Client: The target is a DUF3791 domain-containing protein from Treponema.

Target sequence: MSDELFQKKAEFLSWCIEEYAAEKNLNGRDVANLFSQKKVLDFLGEHYDILHTQGKAYIIETIEDFIKTEGE

Starting nanobody, numbered sequentially along the chain: QGQLVESGGGLVQPGGSLRLSCADAGDNFELNKMAWYRQAPGKERELVARIVFPDMTKYADFVKGRFTISRDNAKSTLYLQMNSLKPEDTAMYYCARLPVKGSGDPTTYWGQGTRVTVSA

Predicted starting complex, target first:
Amino acid sequence: MSDELFQKKAEFLSWCIEEYAAEKNLNGRDVANLFSQKKVLDFLGEHYDILHTQGKAYIIETIEDFIKTEGE
Amino acid sequence: QGQLVESGGGLVQPGGSLRLSCADAGDNFELNKMAWYRQAPGKERELVARIVFPDMTKYADFVKGRFTISRDNAKSTLYLQMNSLKPEDTAMYYCARLPVKGSGDPTTYWGQGTRVTVSA
């Protein structure tokens, strides 16, 4: 994995944490912990090519659907 | 926008298998939240299976491991592999493109359906 791609993925993951926290009115630490427990970061990284070009609403709904799938 | 066209239905004996296909002529198939529904005569349309990514699927309880939903993004095609079919599975099967929250379009888009009949 190139250094540039790695950095872009890391920036995307950080952005997802921040936007989810803002949308759900949660602090970033709680969201980071939730994402770790539910393996959300691995999921977002795996599907980066599709997800990073999408808007906030799509990404947040996708994260919510993923968390519901993992919690079941 | 793009049409959904189902195929692969037919008459099969109990215990048999069928593979349903749904071609999506629309744009950006890989982003679509896709599902199979079914409707038996006199009953309400009900979810069979739903998929967003290959690792994000959900099945109705009555499926009990007998059906597998999948998608081929390169061919813009949704599939339903149906195994161990029972007479109770007799229904019209519909492909659906489900709404995405925040897209501004709350509409579910339906195909015309493909008939599955499970009978001796």

Consultant: Every structure and binding effect discussed here is a computational prediction, not a measurement.

Client: What happens with K33N in the binder's CDR1 and R50N in CDR2?

Consultant: Computed binding goes down, so the starting design remains the reference. K33 forms salt bridges with target E61 and D65, while R50 only grazes D65. The candidate cannot be placed reliably, plausibly because neutral asparagines cannot replace that charge pairing.

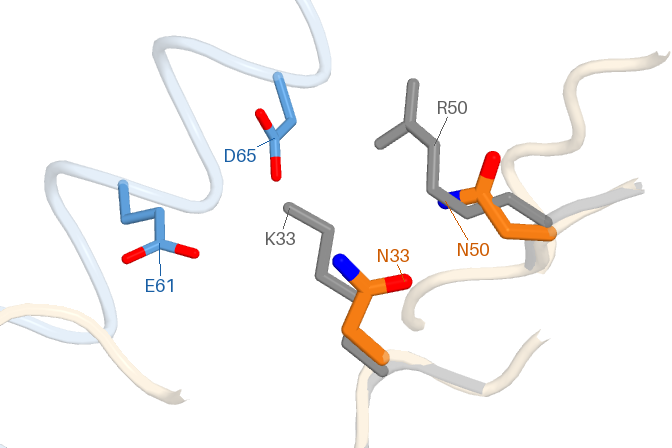
K33N and R50N on the earlier pose near target E61 and D65, with old side chains gray, new ones orange and target residues blue. The close-ups each come from a single predicted structure, whose polar contacts are dashed; the text follows the consensus of the predictions, so the two can differ.

Client: How about M56V in CDR2 with K101A in CDR3?

Consultant: This is a better predicted binder and becomes the reference. V56 keeps methionine's contacts with target F43, D65 and F66 but loses T62. A101 retains the backbone hydrogen bond to target E61, which needs no lysine side chain, and adds packing against A57. Binder R50 also gains a salt bridge to target D65. Neither substitution can be credited alone.

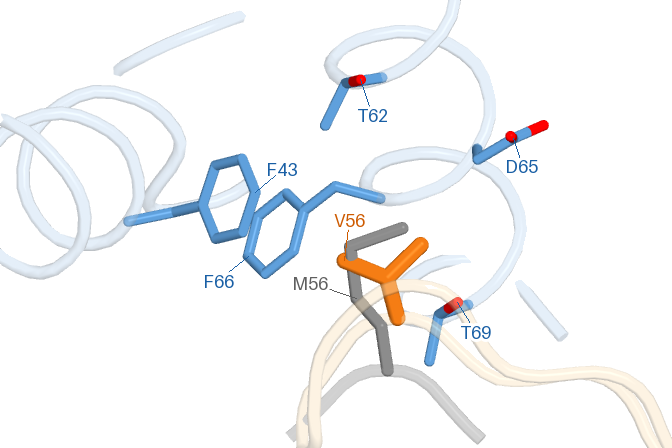
M56V beside target F43, T62, D65 and F66.

Client: And F53V with V56F?

Consultant: The calculation strongly disfavors them. In the reference, binder F53 nestles among target F43, H47, I50, L51 and T62. Valine probably underfills that largely hydrophobic site, while phenylalanine at 56 may crowd target F43 and F66. No dependable bound structure emerges to check either idea.

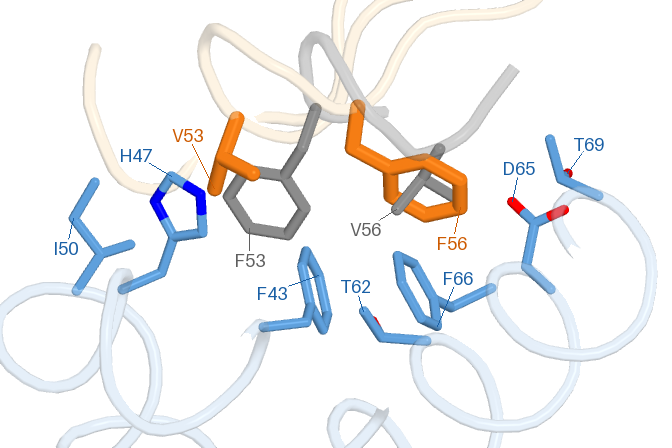
F53V and V56F among target F43, H47, I50 and F66.

Client: What do L31F and R50K do?

Consultant: They are expected to hurt greatly. Binder L31, in CDR1, rests against target Q54 and makes a backbone hydrogen bond to Y58. A rigid ring might disturb that fit, and lysine may not reproduce arginine's bridge to target D65, but the new contacts are unresolved.

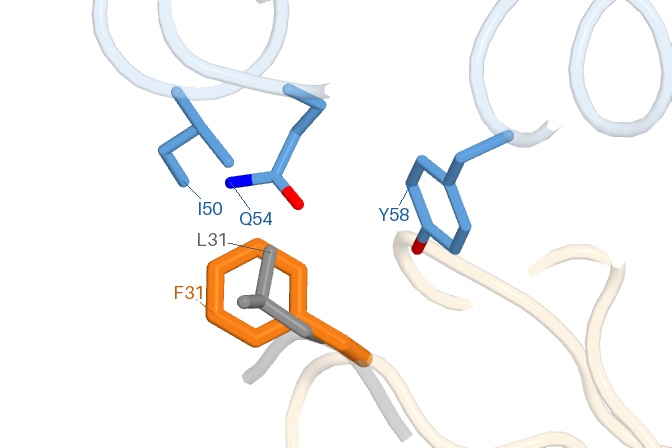
L31F near target I50, Q54 and Y58.

Client: Suppose L31F comes with D55R instead?

Consultant: That candidate underperforms badly in silico. Binder D55, in CDR2, lies against target F43 and hydrogen-bonds to H47. Arginine is longer and oppositely charged, so it could break that bond, although its position is uncertain. Sharing L31F with the previous candidate casts suspicion on the ring without isolating it.

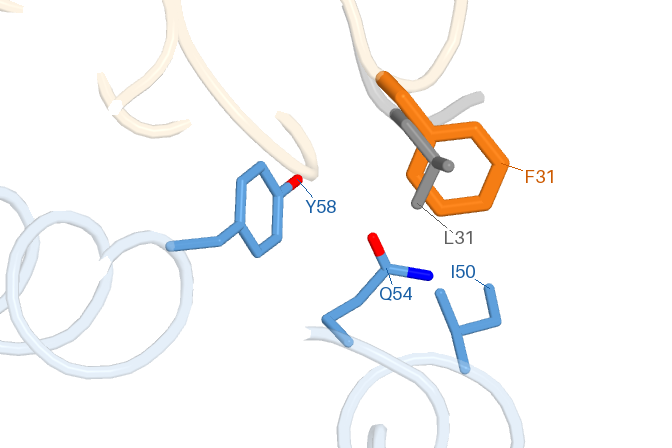
L31F with target I50, Q54 and Y58.

Client: What about K33Q and V100I?

Consultant: Computed binding falls sharply, and no trustworthy complex results. Glutamine lacks the charge that K33 offers target E61 and D65. Binder V100, in CDR3, sits against target Y58, where even an extra methyl group might fit awkwardly.

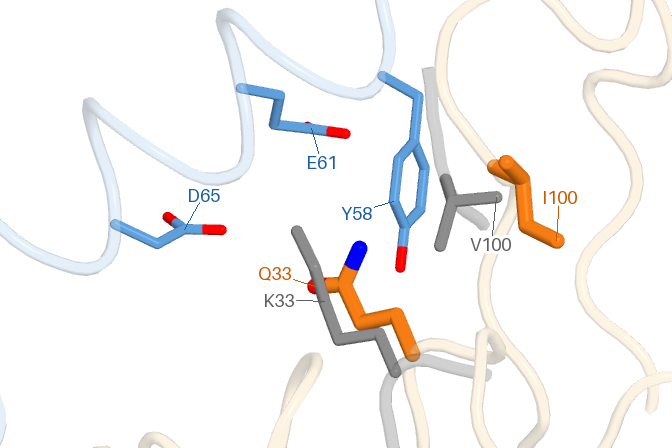
V100I and K33Q near target Y58, E61 and D65.

Client: How do L31Y and V52L fare?

Consultant: They make a much poorer predicted binder, with no settled binding mode. Tyrosine puts another ring where leucine meets target Q54. Binder V52 only brushes target Y58 and D65, so its contacts say little about what leucine does there.

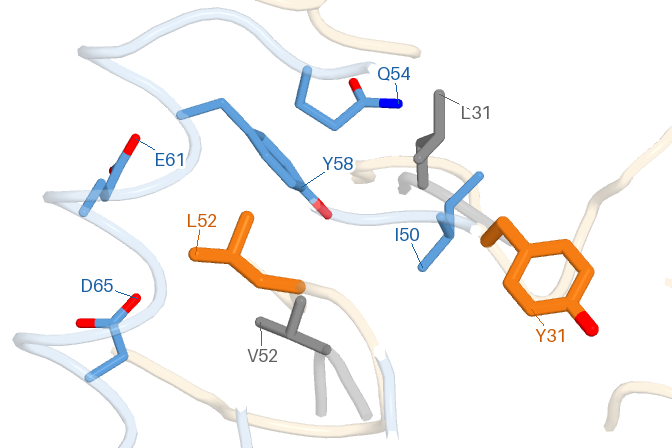
L31Y and V52L near target Q54, Y58 and D65.

Client: And V52K with V56S?

Consultant: The pair is disfavored by the calculation. K52 forms salt bridges with target E61 and D65, and binder L31 gains contact with target I50, but binder K33 and R50 both lose their bridges to D65. The added lysine seems to compete for an acid already paired. Meanwhile, small, polar S56 gives up packing against target F43, D65 and F66 and merely skims T69.

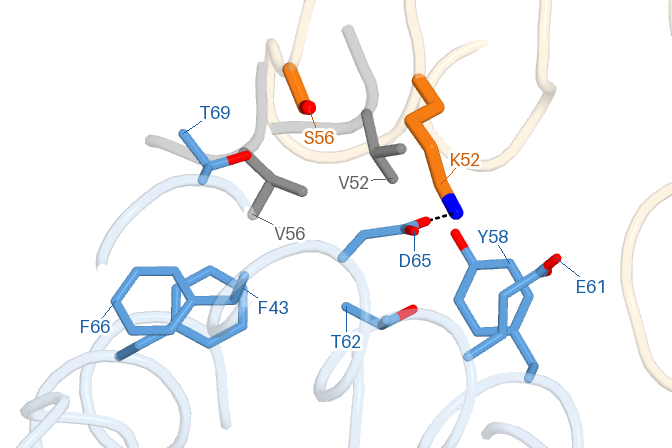
V56S and V52K among target F43, E61, D65 and F66.

Client: What comes of F53Q and A101N?

Consultant: Computed binding drops steeply, leaving the bound arrangement unclear. Polar glutamine is probably a poor substitute for a ring against target F43, I50 and L51. Asparagine may also suit the spot beside target A57 and E61 less well, though size alone is an unlikely reason, since lysine fits there in the starting design.

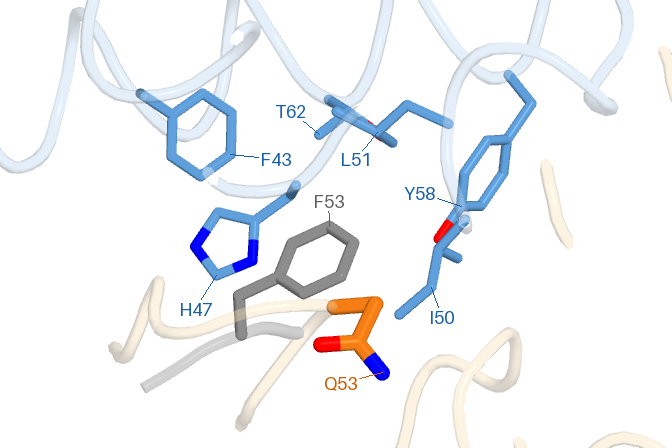
F53Q among target F43, H47, I50 and L51.

Client: How about F53I with T57Y?

Consultant: This is heavily disfavored too. Isoleucine keeps position 53 hydrophobic but lacks the flat aromatic face. Binder T57 makes a backbone hydrogen bond to target T69, which bulky tyrosine could disturb by shifting the loop. Without a credible pose, both explanations remain inferences.

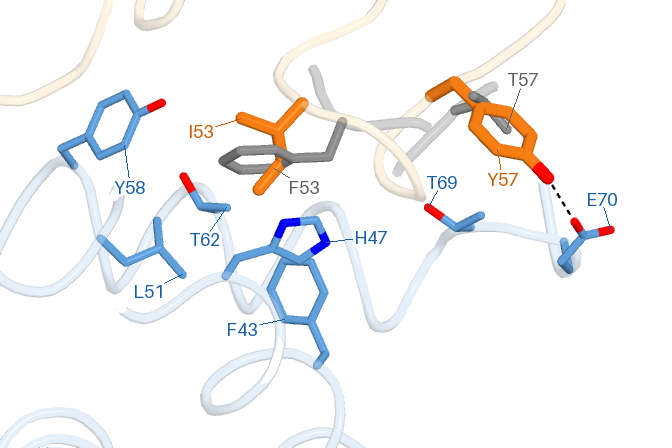
F53I and T57Y near target F43, H47, L51 and T69.

Client: What do L31H and F53M give?

Consultant: A far poorer predicted binder. H31 touches and hydrogen-bonds to target Q54, but the backbone bond to Y58 disappears. M53 reaches the same target residues as phenylalanine. The lost bond may matter, or a flexible chain may fill the site less snugly than a ring; the contacts alone do not explain so large a drop.

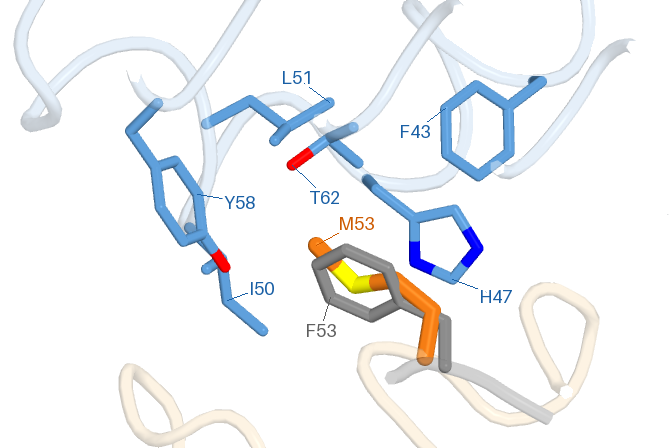
F53M among target F43, H47, I50, L51 and T62.

Client: And V52R with A101P?

Consultant: They underperform by a wide margin in silico, with no reliable placement. Proline lacks an amide hydrogen and restricts the loop, so it could disrupt A101's backbone bond to target E61. Arginine at 52 might compete for the target's acids, as lysine appears to.

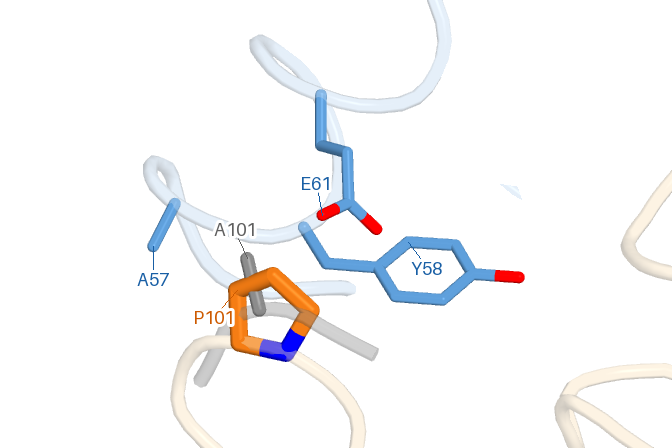
A101P beside target A57, Y58 and E61.

Client: What about F53L and D55I?

Consultant: Both together are expected to hurt severely. Leucine offers the target's hydrophobic site less surface than phenylalanine, and isoleucine's side chain cannot make D55's hydrogen bond to target H47. Either could be responsible, as the modelled complex is too uncertain to interpret.

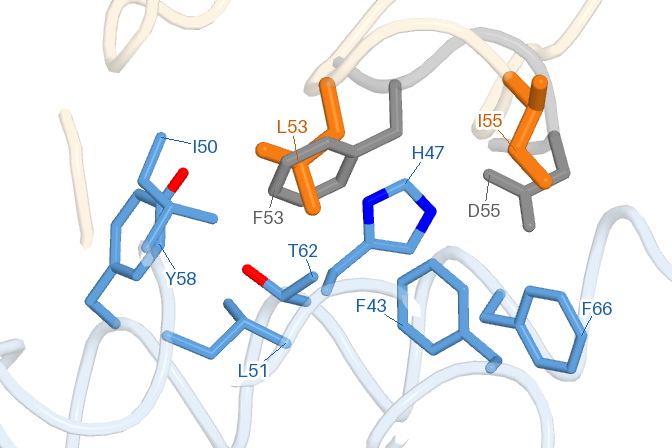
F53L and D55I near target F43, H47, I50 and L51.

Client: How do K33I and G102Y compare with the reference?

Consultant: Computed binding is much lower, and the geometry is unresolved. Isoleucine removes the positive charge facing target E61 and D65. Binder G102 scarcely reaches target A57, and tyrosine there may clash or deprive CDR3 of a shape that glycine allows.

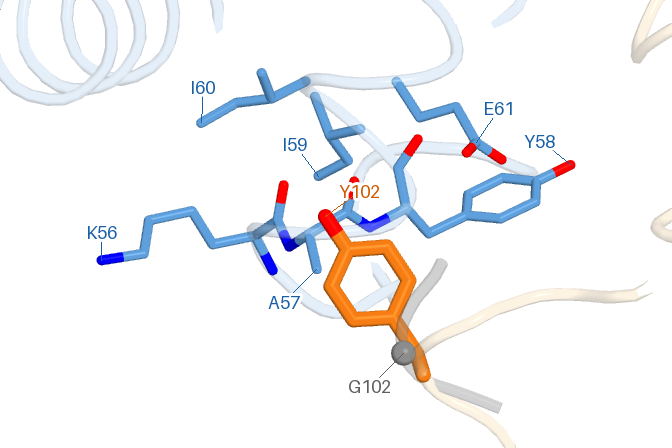
G102Y on the earlier pose, near target K56, A57, Y58 and E61.

Client: What happens with E30Y and V56M?

Consultant: The calculation favors this candidate, which becomes the reference. In CDR1, E30 hardly meets target I50, whereas Y30 packs against it, and a ring plausibly suits that nonpolar side chain better than a carboxylate. The restored M56 contacts target D65 and F66 but not F43. Binder R50 loses its bridge to D65, suggesting that bridge is dispensable. The effects of the two substitutions are not separated.

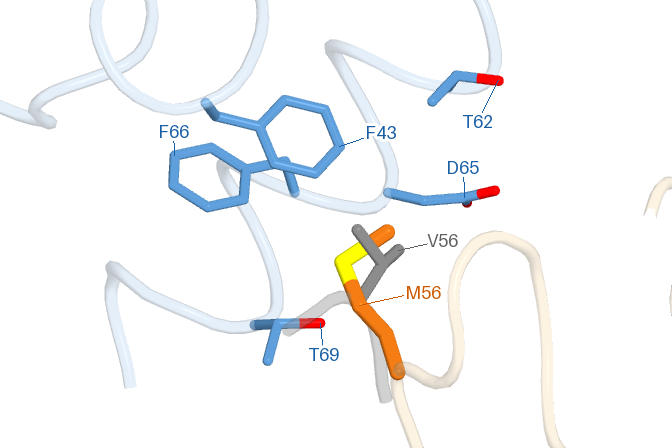
V56M beside target F43, T62, D65 and F66.

Client: And F53V with M56I?

Consultant: Computed binding goes down dramatically, so the reference stands. There, F53 lies against target H47, I50 and L51, and M56 against D65 and F66. The shorter, branched replacements probably cover those surfaces poorly, though no convincing pose is available.

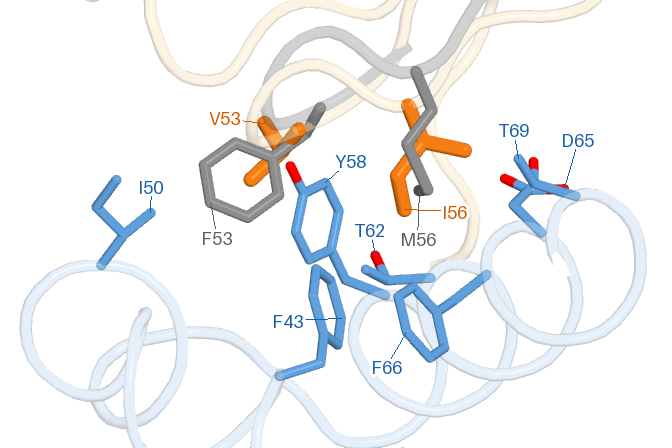
M56I and F53V near target F43, I50, D65 and F66.

Client: Which design is best overall?

Consultant: The one carrying E30Y and K101A, with position 56 back at methionine. It is a far better predicted binder than the start, and its interface is modelled with moderate confidence.

Final sequence: QGQLVESGGGLVQPGGSLRLSCADAGDNFYLNKMAWYRQAPGKERELVARIVFPDMTKYADFVKGRFTISRDNAKSTLYLQMNSLKPEDTAMYYCARLPVAGSGDPTTYWGQGTRVTVSA

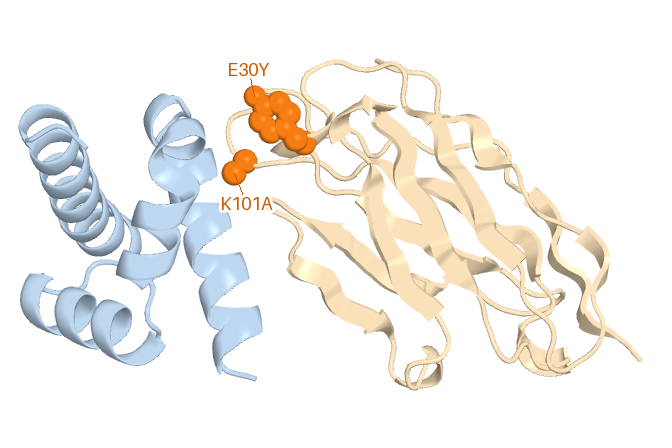
The final complex, with the target pale blue, the binder pale orange, and the E30Y and K101A side chains as orange spheres.

Client: So what does this target want from a binder?

Consultant: The predictions favor hydrophobic packing alongside well-placed positive charge. On the binder, that means phenylalanine at 53 against target H47, I50 and L51, and lysine at 33 between target E61 and D65. Around these, they favor leucine at 31 against target Q54 and Y58, methionine or valine at 56 against D65 and F66, and valine at 100 against Y58. The best design also places tyrosine at 30 on target I50 and alanine at 101 beside A57, keeping the backbone bond to E61. Binder V52 and P54 add packing, the former against target D65 and the latter against F43 and H47.

The predictions disfavor candidates that replace F53, neutralize K33, put a ring at 31, add positive charge at 52, replace D55, or introduce serine at 56 or proline at 101. Because the substitutions come in pairs, the recurring patterns at 53, 33 and 31 are the firmest guidance.